The target is a bacterial ferredoxin, with this sequence: MKVKVIRDLCIGAASCVVIAPKVFQLDSEGKAIVLDQKGMSDQIILDAAKSCPTQAIIVEDDEGNQLYP

The starting binder is an antibody Fv, numbered sequentially along each chain: VH: EVQLLESGGGLVQPGGSLRLSCAASGFTVSEYYISWVRQAPGKGLEWVSSIVGRGGRIYYADSVKGRFTISRDNSKNTLYLQMNSLRAEDTAVYYCARVNMKKPKDKGAFDVWGQGTTVTVSS VL: QAVLTQPASLSASPGASASLTCTLRSGISVSILSVYWYQQKPGSPPQYLLRYFTDSIKQQGSGVPSRFSGSKDASANAGILLISGLQSEDEADYYCMIYHGTDVVFGGGTKLTVL

Predicted starting complex, target first:
Amino acid sequence: MKVKVIRDLCIGAASCVVIAPKVFQLDSEGKAIVLDQKGMSDQIILDAAKSCPTQAIIVEDDEGNQLYP
Amino acid sequence: EVQLLESGGGLVQPGGSLRLSCAASGFTVSEYYISWVRQAPGKGLEWVSSIVGRGGRIYYADSVKGRFTISRDNSKNTLYLQMNSLRAEDTAVYYCARVNMKKPKDKGAFDVWGQGTTVTVSS
Amino acid sequence: QAVLTQPASLSASPGASASLTCTLRSGISVSILSVYWYQQKPGSPPQYLLRYFTDSIKQQGSGVPSRFSGSKDASANAGILLISGLQSEDEADYYCMIYHGTDVVFGGGTKLTVL
Repeated sequence: MKVKVIRDLCIGAASCVVIAPKVFQLDSEGKAIVLDQKGMSDQIILDAAKSCPTQAIIVEDDEGNQLYP
Repeated sequence: EVQLLESGGGLVQPGGSLRLSCAASGFTVSEYYISWVRQAPGKGLEWVSSIVGRGGRIYYADSVKGRFTISRDNSKNTLYLQMNSLRAEDTAVYYCARVNMKKPKDKGAFDVWGQGTTVTVSS
Repeated sequence: QAVLTQPASLSASPGASASLTCTLRSGISVSILSVYWYQQKPGSPPQYLLRYFTDSIKQQGSGVPSRFSGSKDASANAGILLISGLQSEDEADYYCMIYHGTDVVFGGGTKLTVL
């Protein structure tokens, strides 16, 4: 799975960082960014994306097809 | 400097319609997550609807889906709430509130609130 | 089954501490959510106080005295607002708030009386 954060939709609620800490980190501006680490299961990554109140986290398969939202 | 000002409240009969406005100054509405939050007399706060980002992504509370429509006019820096099929339980003070999306501190907080506008739904 | 539950009222003496709780419904874990707190005085809109997620992810609202602080009680599945050194102006309604999916959810509010 590949993930992207739409930065101008991110409100910094930070649930994704706690749910999937190997994938997400808060930067110095308090917005979620994607790490290169891939140590979390696909379901945990989806749960982290679903925790975002503005649906700012885009999840894709390895072929680039959008899985979430 | 940064302000939100609600208007358009009033007395309306059940089944009626009303349109609320929220005029913003000191910031650009399309850059923020902005919500309507209401408070019935003597009761707590209840989120109603939000609009966020330049694309205008919209969310509604279940209690108002299909009856209320949030919208935004970026040229007037103003949000609207069109309320249709009004019920007695929609009686409340309606606040417009902005979520902090830019300052590193307090992200996700409703950091700016208007004074509210009162809607009364009564026969 | 309310998503957030707050006690309706709480009383404490000037100079004492008050601990205001915000309990999440079973099935929603406080450990993965930021808890936001607001103060509302009669006739006024709410004002943002603070956010608590973890000890490393927490913020105080601008101008909010340091005697206000946030925490969590994981065993109770609750967010906590602690007000120490209570003053008469702390008498107000207090609301907790979370994001739950794409929803914004407020607690029912606690009326704090300082006697």

All structures and binding outcomes here are predictions, with no affinity measurements behind them.

## Round 1: Heavy-chain Pro104

The first substitution is heavy-chain proline 104 to leucine, in CDR-H3, where the proline rests against target Glu29. The result is a large predicted loss, and the starting design remains the parent. The variant has no reliable modelled pose, so contacts cannot explain the drop.

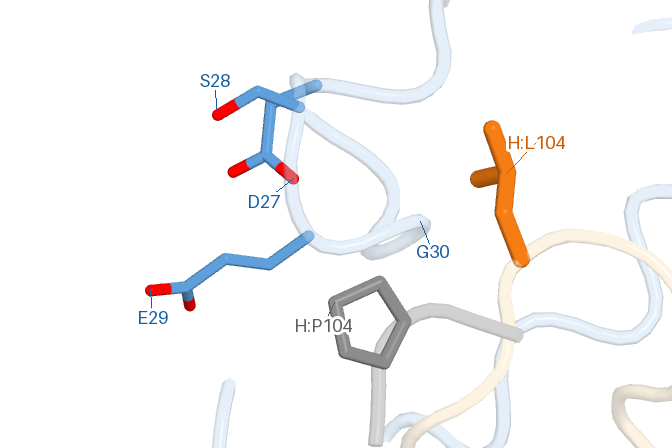
Heavy-chain proline 104 (gray) to leucine (orange), with target Asp27, Ser28, Glu29 and Gly30 in blue. Here and below, any dashes link polar atoms that lie close in one sampled model; the text goes by what most predictions agree on, which may be fewer bonds.

## Round 2: Heavy-chain Gly108, light-chain Leu33

This round pairs heavy-chain glycine 108 to leucine with light-chain leucine 33 to serine. The CDR-H3 glycine makes a backbone-to-backbone hydrogen bond with target Ile11, while the CDR-L1 leucine grazes target Ser15.

The pair is predicted to bind far worse and is dropped. No dependable pose emerges. Leucine may crowd the glycine's close approach to the target, but either substitution could be responsible.

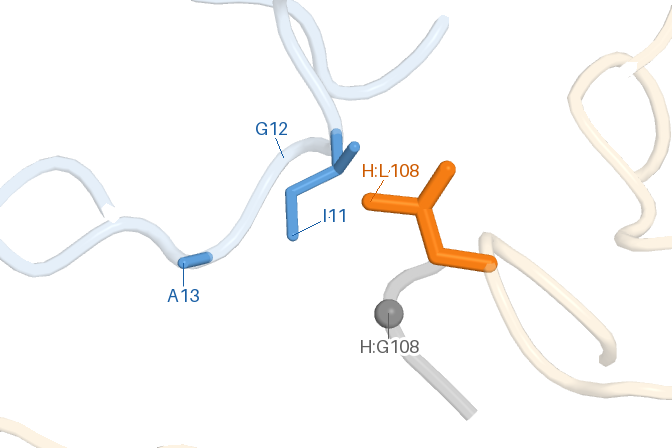
Heavy-chain glycine 108 to leucine, with target Ile11, Gly12 and Ala13.

## Round 3: Heavy-chain Tyr33

Heavy-chain tyrosine 33 to valine replaces a CDR-H1 ring that lies against target Ile11 and Thr54. It is computed to be highly unfavorable, and the parent stays. The variant cannot be placed with confidence; valine is plausibly too short to cover the same surface.

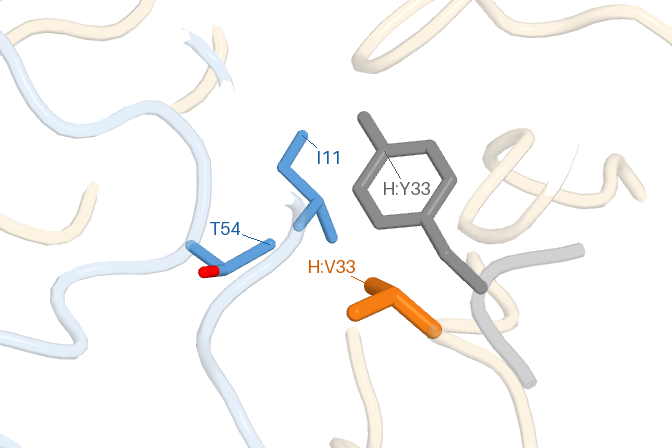
Heavy-chain tyrosine 33 to valine, with target Ile11 and Thr54.

## Round 4: Light-chain Phe53

Next is light-chain phenylalanine 53 to leucine, in CDR-L2, where the ring touches target Ala14, Ser15 and Val18. This brings a large predicted gain, and the variant becomes the parent.

Leucine keeps target Ala14 and Val18 but releases Ser15, and light-chain Ile32 now reaches target Val18. A smaller, flexible hydrophobic side chain probably lets the light chain settle more comfortably against this helical patch.

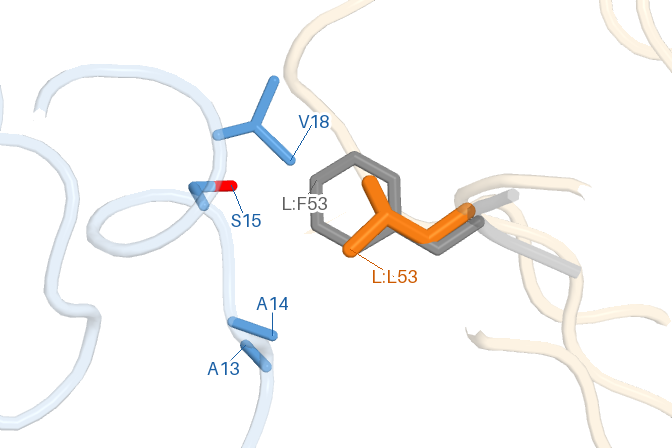
Light-chain phenylalanine 53 to leucine, with target Ala14, Ser15 and Val18.

## Round 5: Heavy-chain Glu31, light-chain Val30 and Leu53

Heavy-chain glutamate 31 to aspartate comes with light-chain valine 30 to leucine and leucine 53 to phenylalanine. Only the last position has lasting contacts, with target Ala14 and Val18.

The combination ranks far lower and is discarded. The first two positions still have no steady contact, while the restored ring regains target Ser15 and light-chain Ile32 loses target Val18. Although heavy-chain Arg57 picks up target Leu9, this largely reverses round 4, making phenylalanine the likely cause.

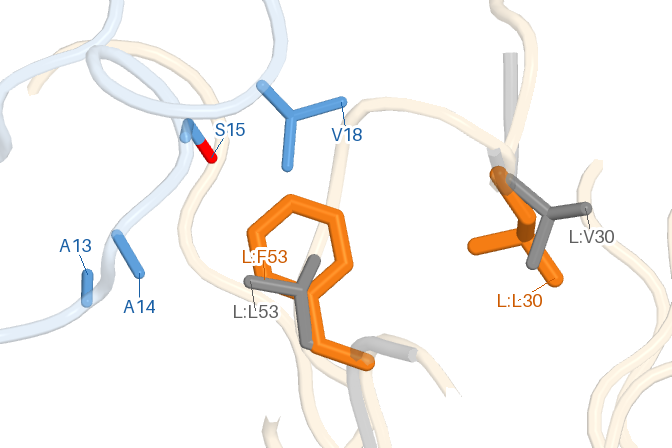
Light-chain leucine 53 to phenylalanine and valine 30 to leucine, with target Ala14, Ser15 and Val18.

## Round 6: Heavy-chain Lys107, light-chain Tyr99

The substitutions are heavy-chain lysine 107 to alanine and light-chain tyrosine 99 to phenylalanine. The CDR-H3 lysine lies along target Ile11, Gly12, Gly30 and Lys31 and hydrogen-bonds to the Glu29 backbone. The CDR-L3 tyrosine meets target Ile11 and Pro53.

The variant is expected to be a stronger binder, and both substitutions carry forward. Alanine touches only target Gly12, phenylalanine keeps the ring's contacts, and light-chain Arg51 loses its hydrogen bond to the target Ala13 backbone. Lost contacts do not explain a gain, but removing a positive charge near target Lys31 may help.

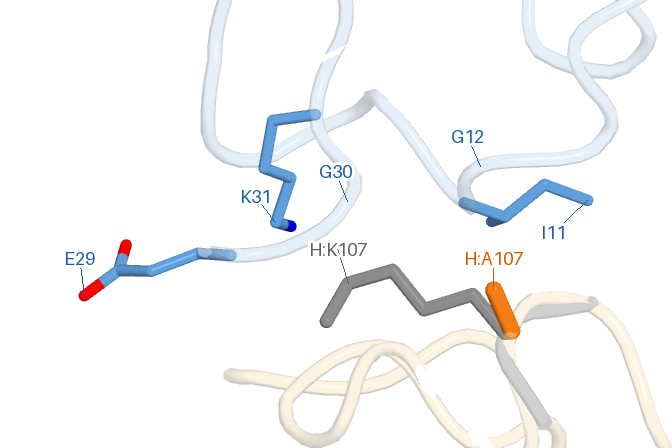
Heavy-chain lysine 107 to alanine, with target Ile11, Gly12, Glu29, Gly30 and Lys31.

## Round 7: Heavy-chain Gly108, light-chain Tyr36

Heavy-chain glycine 108 to serine accompanies light-chain tyrosine 36 to leucine. The glycine bonds to the target Ile11 backbone, and the CDR-L1 tyrosine brushes target Ala13.

This pair is predicted to bind worse and is set aside. Serine keeps the backbone bond and presses against target Ile11 and Ala13, leucine has no stable contact, and light-chain Arg51 recovers its bond to target Ala13. The extra contacts could reflect crowding, though losing the tyrosine may also matter.

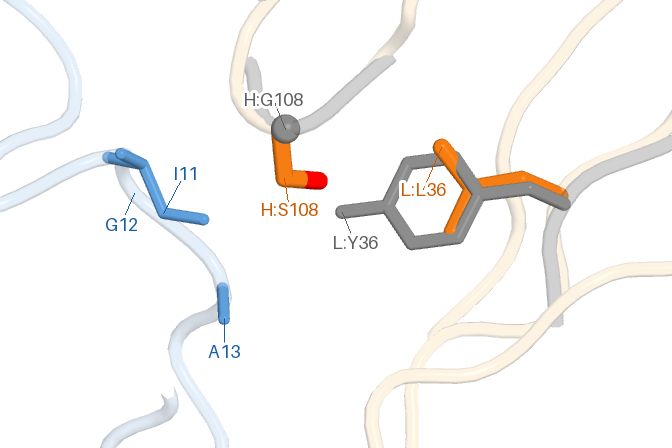
Heavy-chain glycine 108 to serine and light-chain tyrosine 36 to leucine, with target Ile11, Gly12 and Ala13.

## Round 8: Heavy-chain Met101 and Gly108

Heavy-chain methionine 101 to glutamate and glycine 108 to alanine both fall in CDR-H3. Methionine touches target Leu9 and Ile11, and its backbone bonds to target Lys31; glycine bonds to target Ile11.

Together they are computed to be unfavorable, so neither is kept. Glutamate retains target Ile11 and forms a salt bridge with Lys31, and the heavy-chain Arg54 backbone bonds to target Asp8. However, the new alanine loses the glycine's bond and heavy-chain Ala107 leaves target Gly12, suggesting that this stretch of loop lifts away.

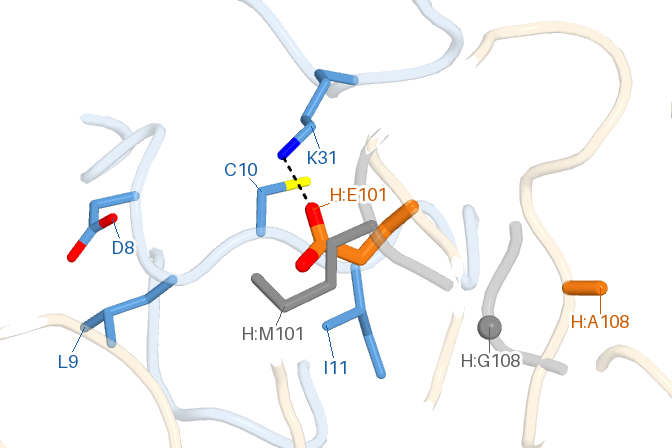
Heavy-chain methionine 101 to glutamate and glycine 108 to alanine, with target Asp8, Leu9, Ile11 and Lys31.

## Round 9: Heavy-chain Arg57

Heavy-chain arginine 57 to phenylalanine changes a CDR-H2 residue that hydrogen-bonds to the backbone of target Thr54 and Gln55. The predicted loss is large, and arginine stays.

Phenylalanine leans on target Leu9 but cannot supply those bonds. Heavy-chain Tyr59 also loses its bond to target Gln55, and light-chain Ile32 leaves target Val18. This stretch of target backbone appears to need a hydrogen-bond donor.

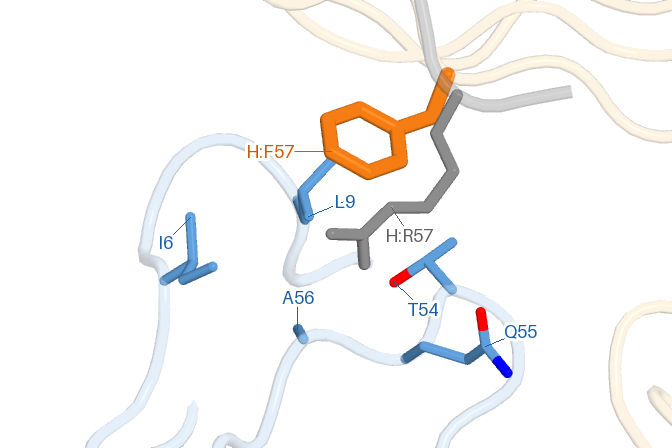
Heavy-chain arginine 57 to phenylalanine, with target Leu9, Thr54 and Gln55.

## Round 10: Heavy-chain Met101

Heavy-chain methionine 101 to valine is tried alone, at the position contacting target Leu9, Ile11 and Lys31. It ranks lower and is not retained.

Valine keeps target Ile11 and the backbone bond to Lys31 but misses Leu9, while the heavy-chain Arg54 backbone bonds to target Asp8. A short, branched side chain may suit this site less than a long, flexible one.

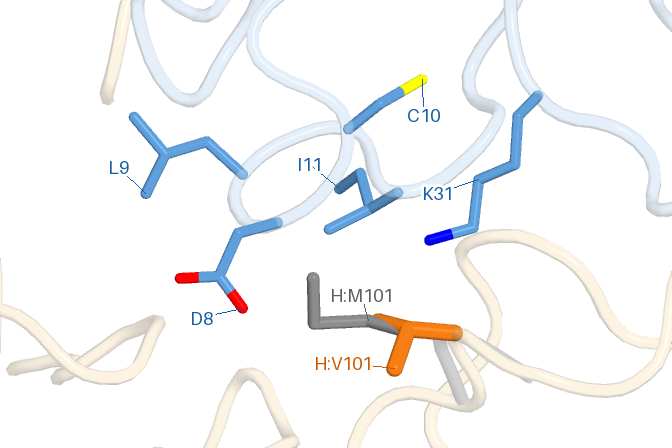
Heavy-chain methionine 101 to valine, with target Asp8, Leu9, Ile11 and Lys31.

## Round 11: Heavy-chain Tyr33

Heavy-chain tyrosine 33 to serine puts a small polar group where the ring covers target Ile11 and Thr54. The variant is expected to be a much weaker binder and is dropped. As with valine, no trustworthy pose results. Since small polar and small nonpolar replacements both fare badly, the ring's broad surface is probably what counts.

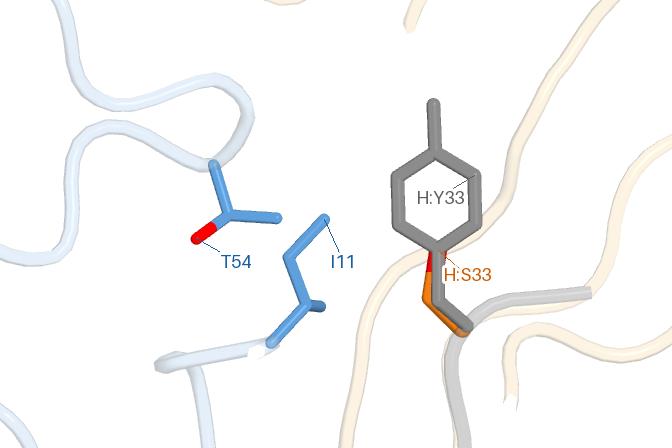
Heavy-chain tyrosine 33 to serine, overlaid on the parent's pose, with target Ile11 and Thr54.

## Round 12: Heavy-chain Asn100 and Met101

Heavy-chain asparagine 100 to leucine joins methionine 101 to valine. The asparagine only skims target Ile11, while the methionine contacts target Leu9, Ile11 and Lys31.

The outcome is a predicted loss, leaving the parent unchanged. Leucine finds no steady partner, and valine touches target Ile11 and Lys31 without the backbone bond. Heavy-chain Arg54, Arg57 and Pro104 gain contacts with target Asp8, Leu9 and Ser28, respectively. Given round 10, valine could account for the loss by itself.

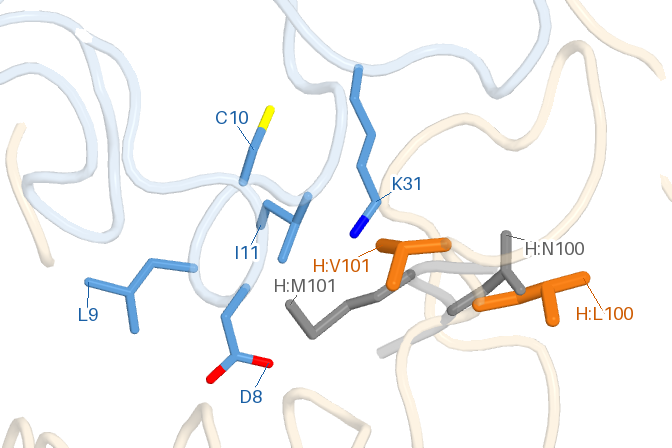
Heavy-chain methionine 101 to valine and asparagine 100 to leucine, with target Asp8, Leu9, Ile11 and Lys31.

## Round 13: Heavy-chain Val52, Tyr59 and Pro104

The heavy chain takes valine 52 to leucine, tyrosine 59 to phenylalanine and proline 104 to tyrosine. In CDR-H2, the valine touches target Leu9 and Thr54, and the tyrosine both contacts and hydrogen-bonds to target Thr54 and Gln55. The proline meets target Glu29.

Predicted binding is about the same, so the parent stays. Leucine keeps valine's contacts, phenylalanine retains only packing against target Thr54, and the new tyrosine spreads across target Leu26, Ser28, Glu29 and Gly30. Heavy-chain Met101 loses target Leu9, and light-chain Ile32 loses target Val18. The added surface may offset these losses and the missing hydrogen bonds.

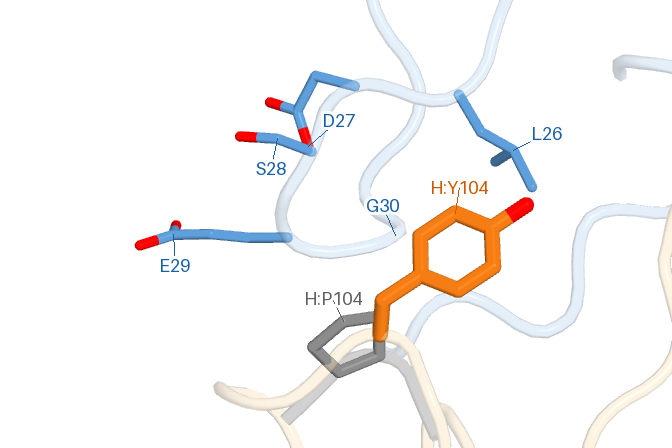
Heavy-chain proline 104 to tyrosine, with target Leu26, Ser28, Glu29 and Gly30.

## Round 14: Heavy-chain Met101, light-chain Leu33 and Phe99

Heavy-chain methionine 101 to lysine comes with light-chain leucine 33 to tyrosine and phenylalanine 99 to tyrosine. On the target, the methionine contacts Leu9, Ile11 and Lys31, the leucine grazes Ser15, and the phenylalanine meets Ile11 and Pro53.

The trio is computed to be favorable and becomes the parent. Lysine gives up target Leu9, keeps Ile11 and the backbone bond to Lys31, and reaches Asp8 with a salt bridge and a hydrogen bond to its backbone. Light-chain Tyr33 still only grazes target Ser15, while light-chain Tyr99 adds target Ala13. Heavy-chain Arg54 and Arg57 gain target Asp8 and Leu9, respectively.

The new charge pair plausibly outweighs repulsion from nearby target Lys31, but no substitution is isolated here.

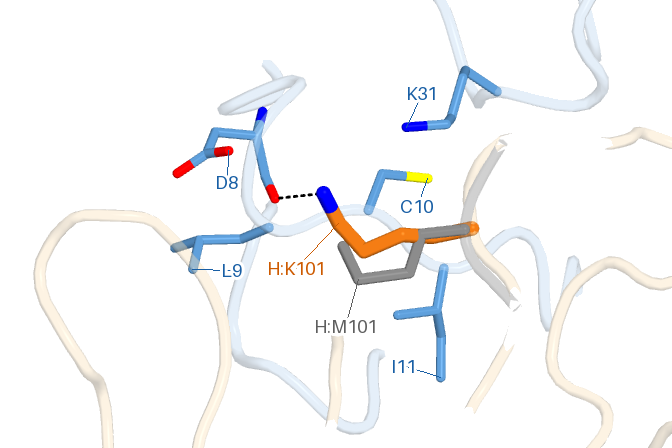
Heavy-chain methionine 101 to lysine, with target Asp8, Leu9, Ile11 and Lys31.

## Round 15: Light-chain Ser31 and Tyr99

Light-chain serine 31 to glycine is paired with tyrosine 99 to phenylalanine. The CDR-L1 serine brushes target Val18, and the tyrosine touches target Ile11, Ala13 and Pro53.

The variant ranks about level with the parent and is not adopted. Glycine still brushes target Val18, phenylalanine loses target Ala13, and heavy-chain Arg54 gains a salt bridge with target Asp8. The tyrosine's hydroxyl seems to matter little.

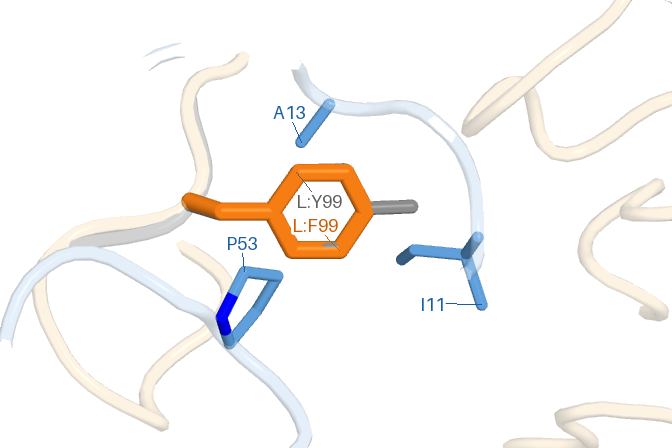
Light-chain tyrosine 99 to phenylalanine, with target Ile11, Ala13 and Pro53.

## Round 16: Heavy-chain Val99, light-chain Ser31 and Tyr33

Heavy-chain valine 99 to alanine comes with light-chain serine 31 to glycine and tyrosine 33 to histidine. The CDR-H3 valine sits against target Ile11, while the light-chain residues skim target Val18 and Ser15, respectively.

This set is predicted to bind far worse and is discarded. The glancing light-chain contacts persist, but alanine loses hold of target Ile11. That gap is the likeliest cause, and it apparently outweighs new contacts from heavy-chain Pro104 to target Gly30 and light-chain Arg51 to target Ala13.

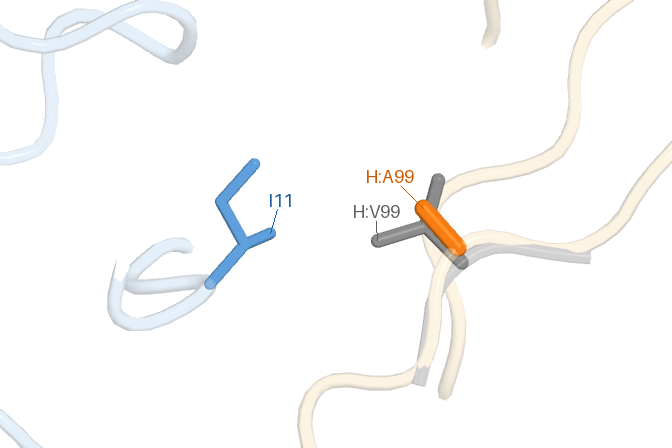
Heavy-chain valine 99 to alanine, with target Ile11.

## What this target wants

The best design comes from round 14 and is predicted to bind far better than the start. It carries heavy-chain methionine 101 to lysine and lysine 107 to alanine, plus light-chain leucine 33 to tyrosine and phenylalanine 53 to leucine.

Its sequence is: VH: EVQLLESGGGLVQPGGSLRLSCAASGFTVSEYYISWVRQAPGKGLEWVSSIVGRGGRIYYADSVKGRFTISRDNSKNTLYLQMNSLRAEDTAVYYCARVNKKKPKDAGAFDVWGQGTTVTVSS VL: QAVLTQPASLSASPGASASLTCTLRSGISVSIYSVYWYQQKPGSPPQYLLRYLTDSIKQQGSGVPSRFSGSKDASANAGILLISGLQSEDEADYYCMIYHGTDVVFGGGTKLTVL

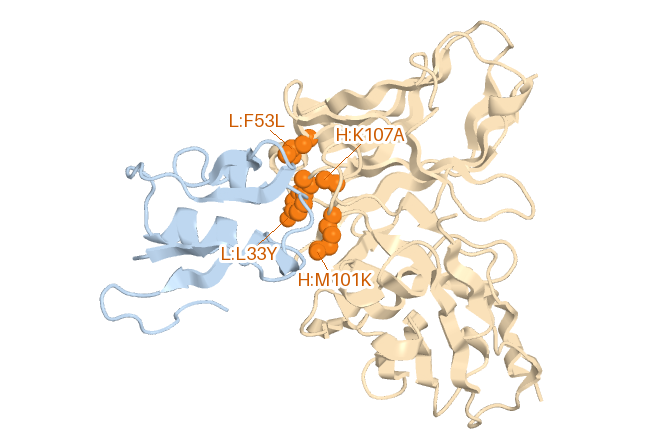
The final complex, with the target pale blue, the binder pale orange and side chains that differ from the start as orange spheres.

The predictions favor a hydrophobic enclosure around target Ile11: tyrosine at heavy-chain 33, valine at heavy-chain 99, and tyrosine or phenylalanine at light-chain 99. They also favor hydrogen-bond donors facing target Thr54 and Gln55, especially heavy-chain Arg57. The clearest single predicted gain is leucine in place of phenylalanine at light-chain 53, against target Ala14 and Val18.

With less certainty, because the substitutions came in groups, they favor a long, positive side chain at heavy-chain 101 to reach target Asp8, a small neutral one at heavy-chain 107, and glycine at heavy-chain 108, where the backbones meet.

They argue against shrinking the side chains around target Ile11, trading heavy-chain Arg57 for a nonpolar ring, or placing leucine at heavy-chain 104, although tyrosine is tolerated there in combination. Extra contacts alone are a poor guide, since two of the predicted gains come with smaller side chains that touch less of the target.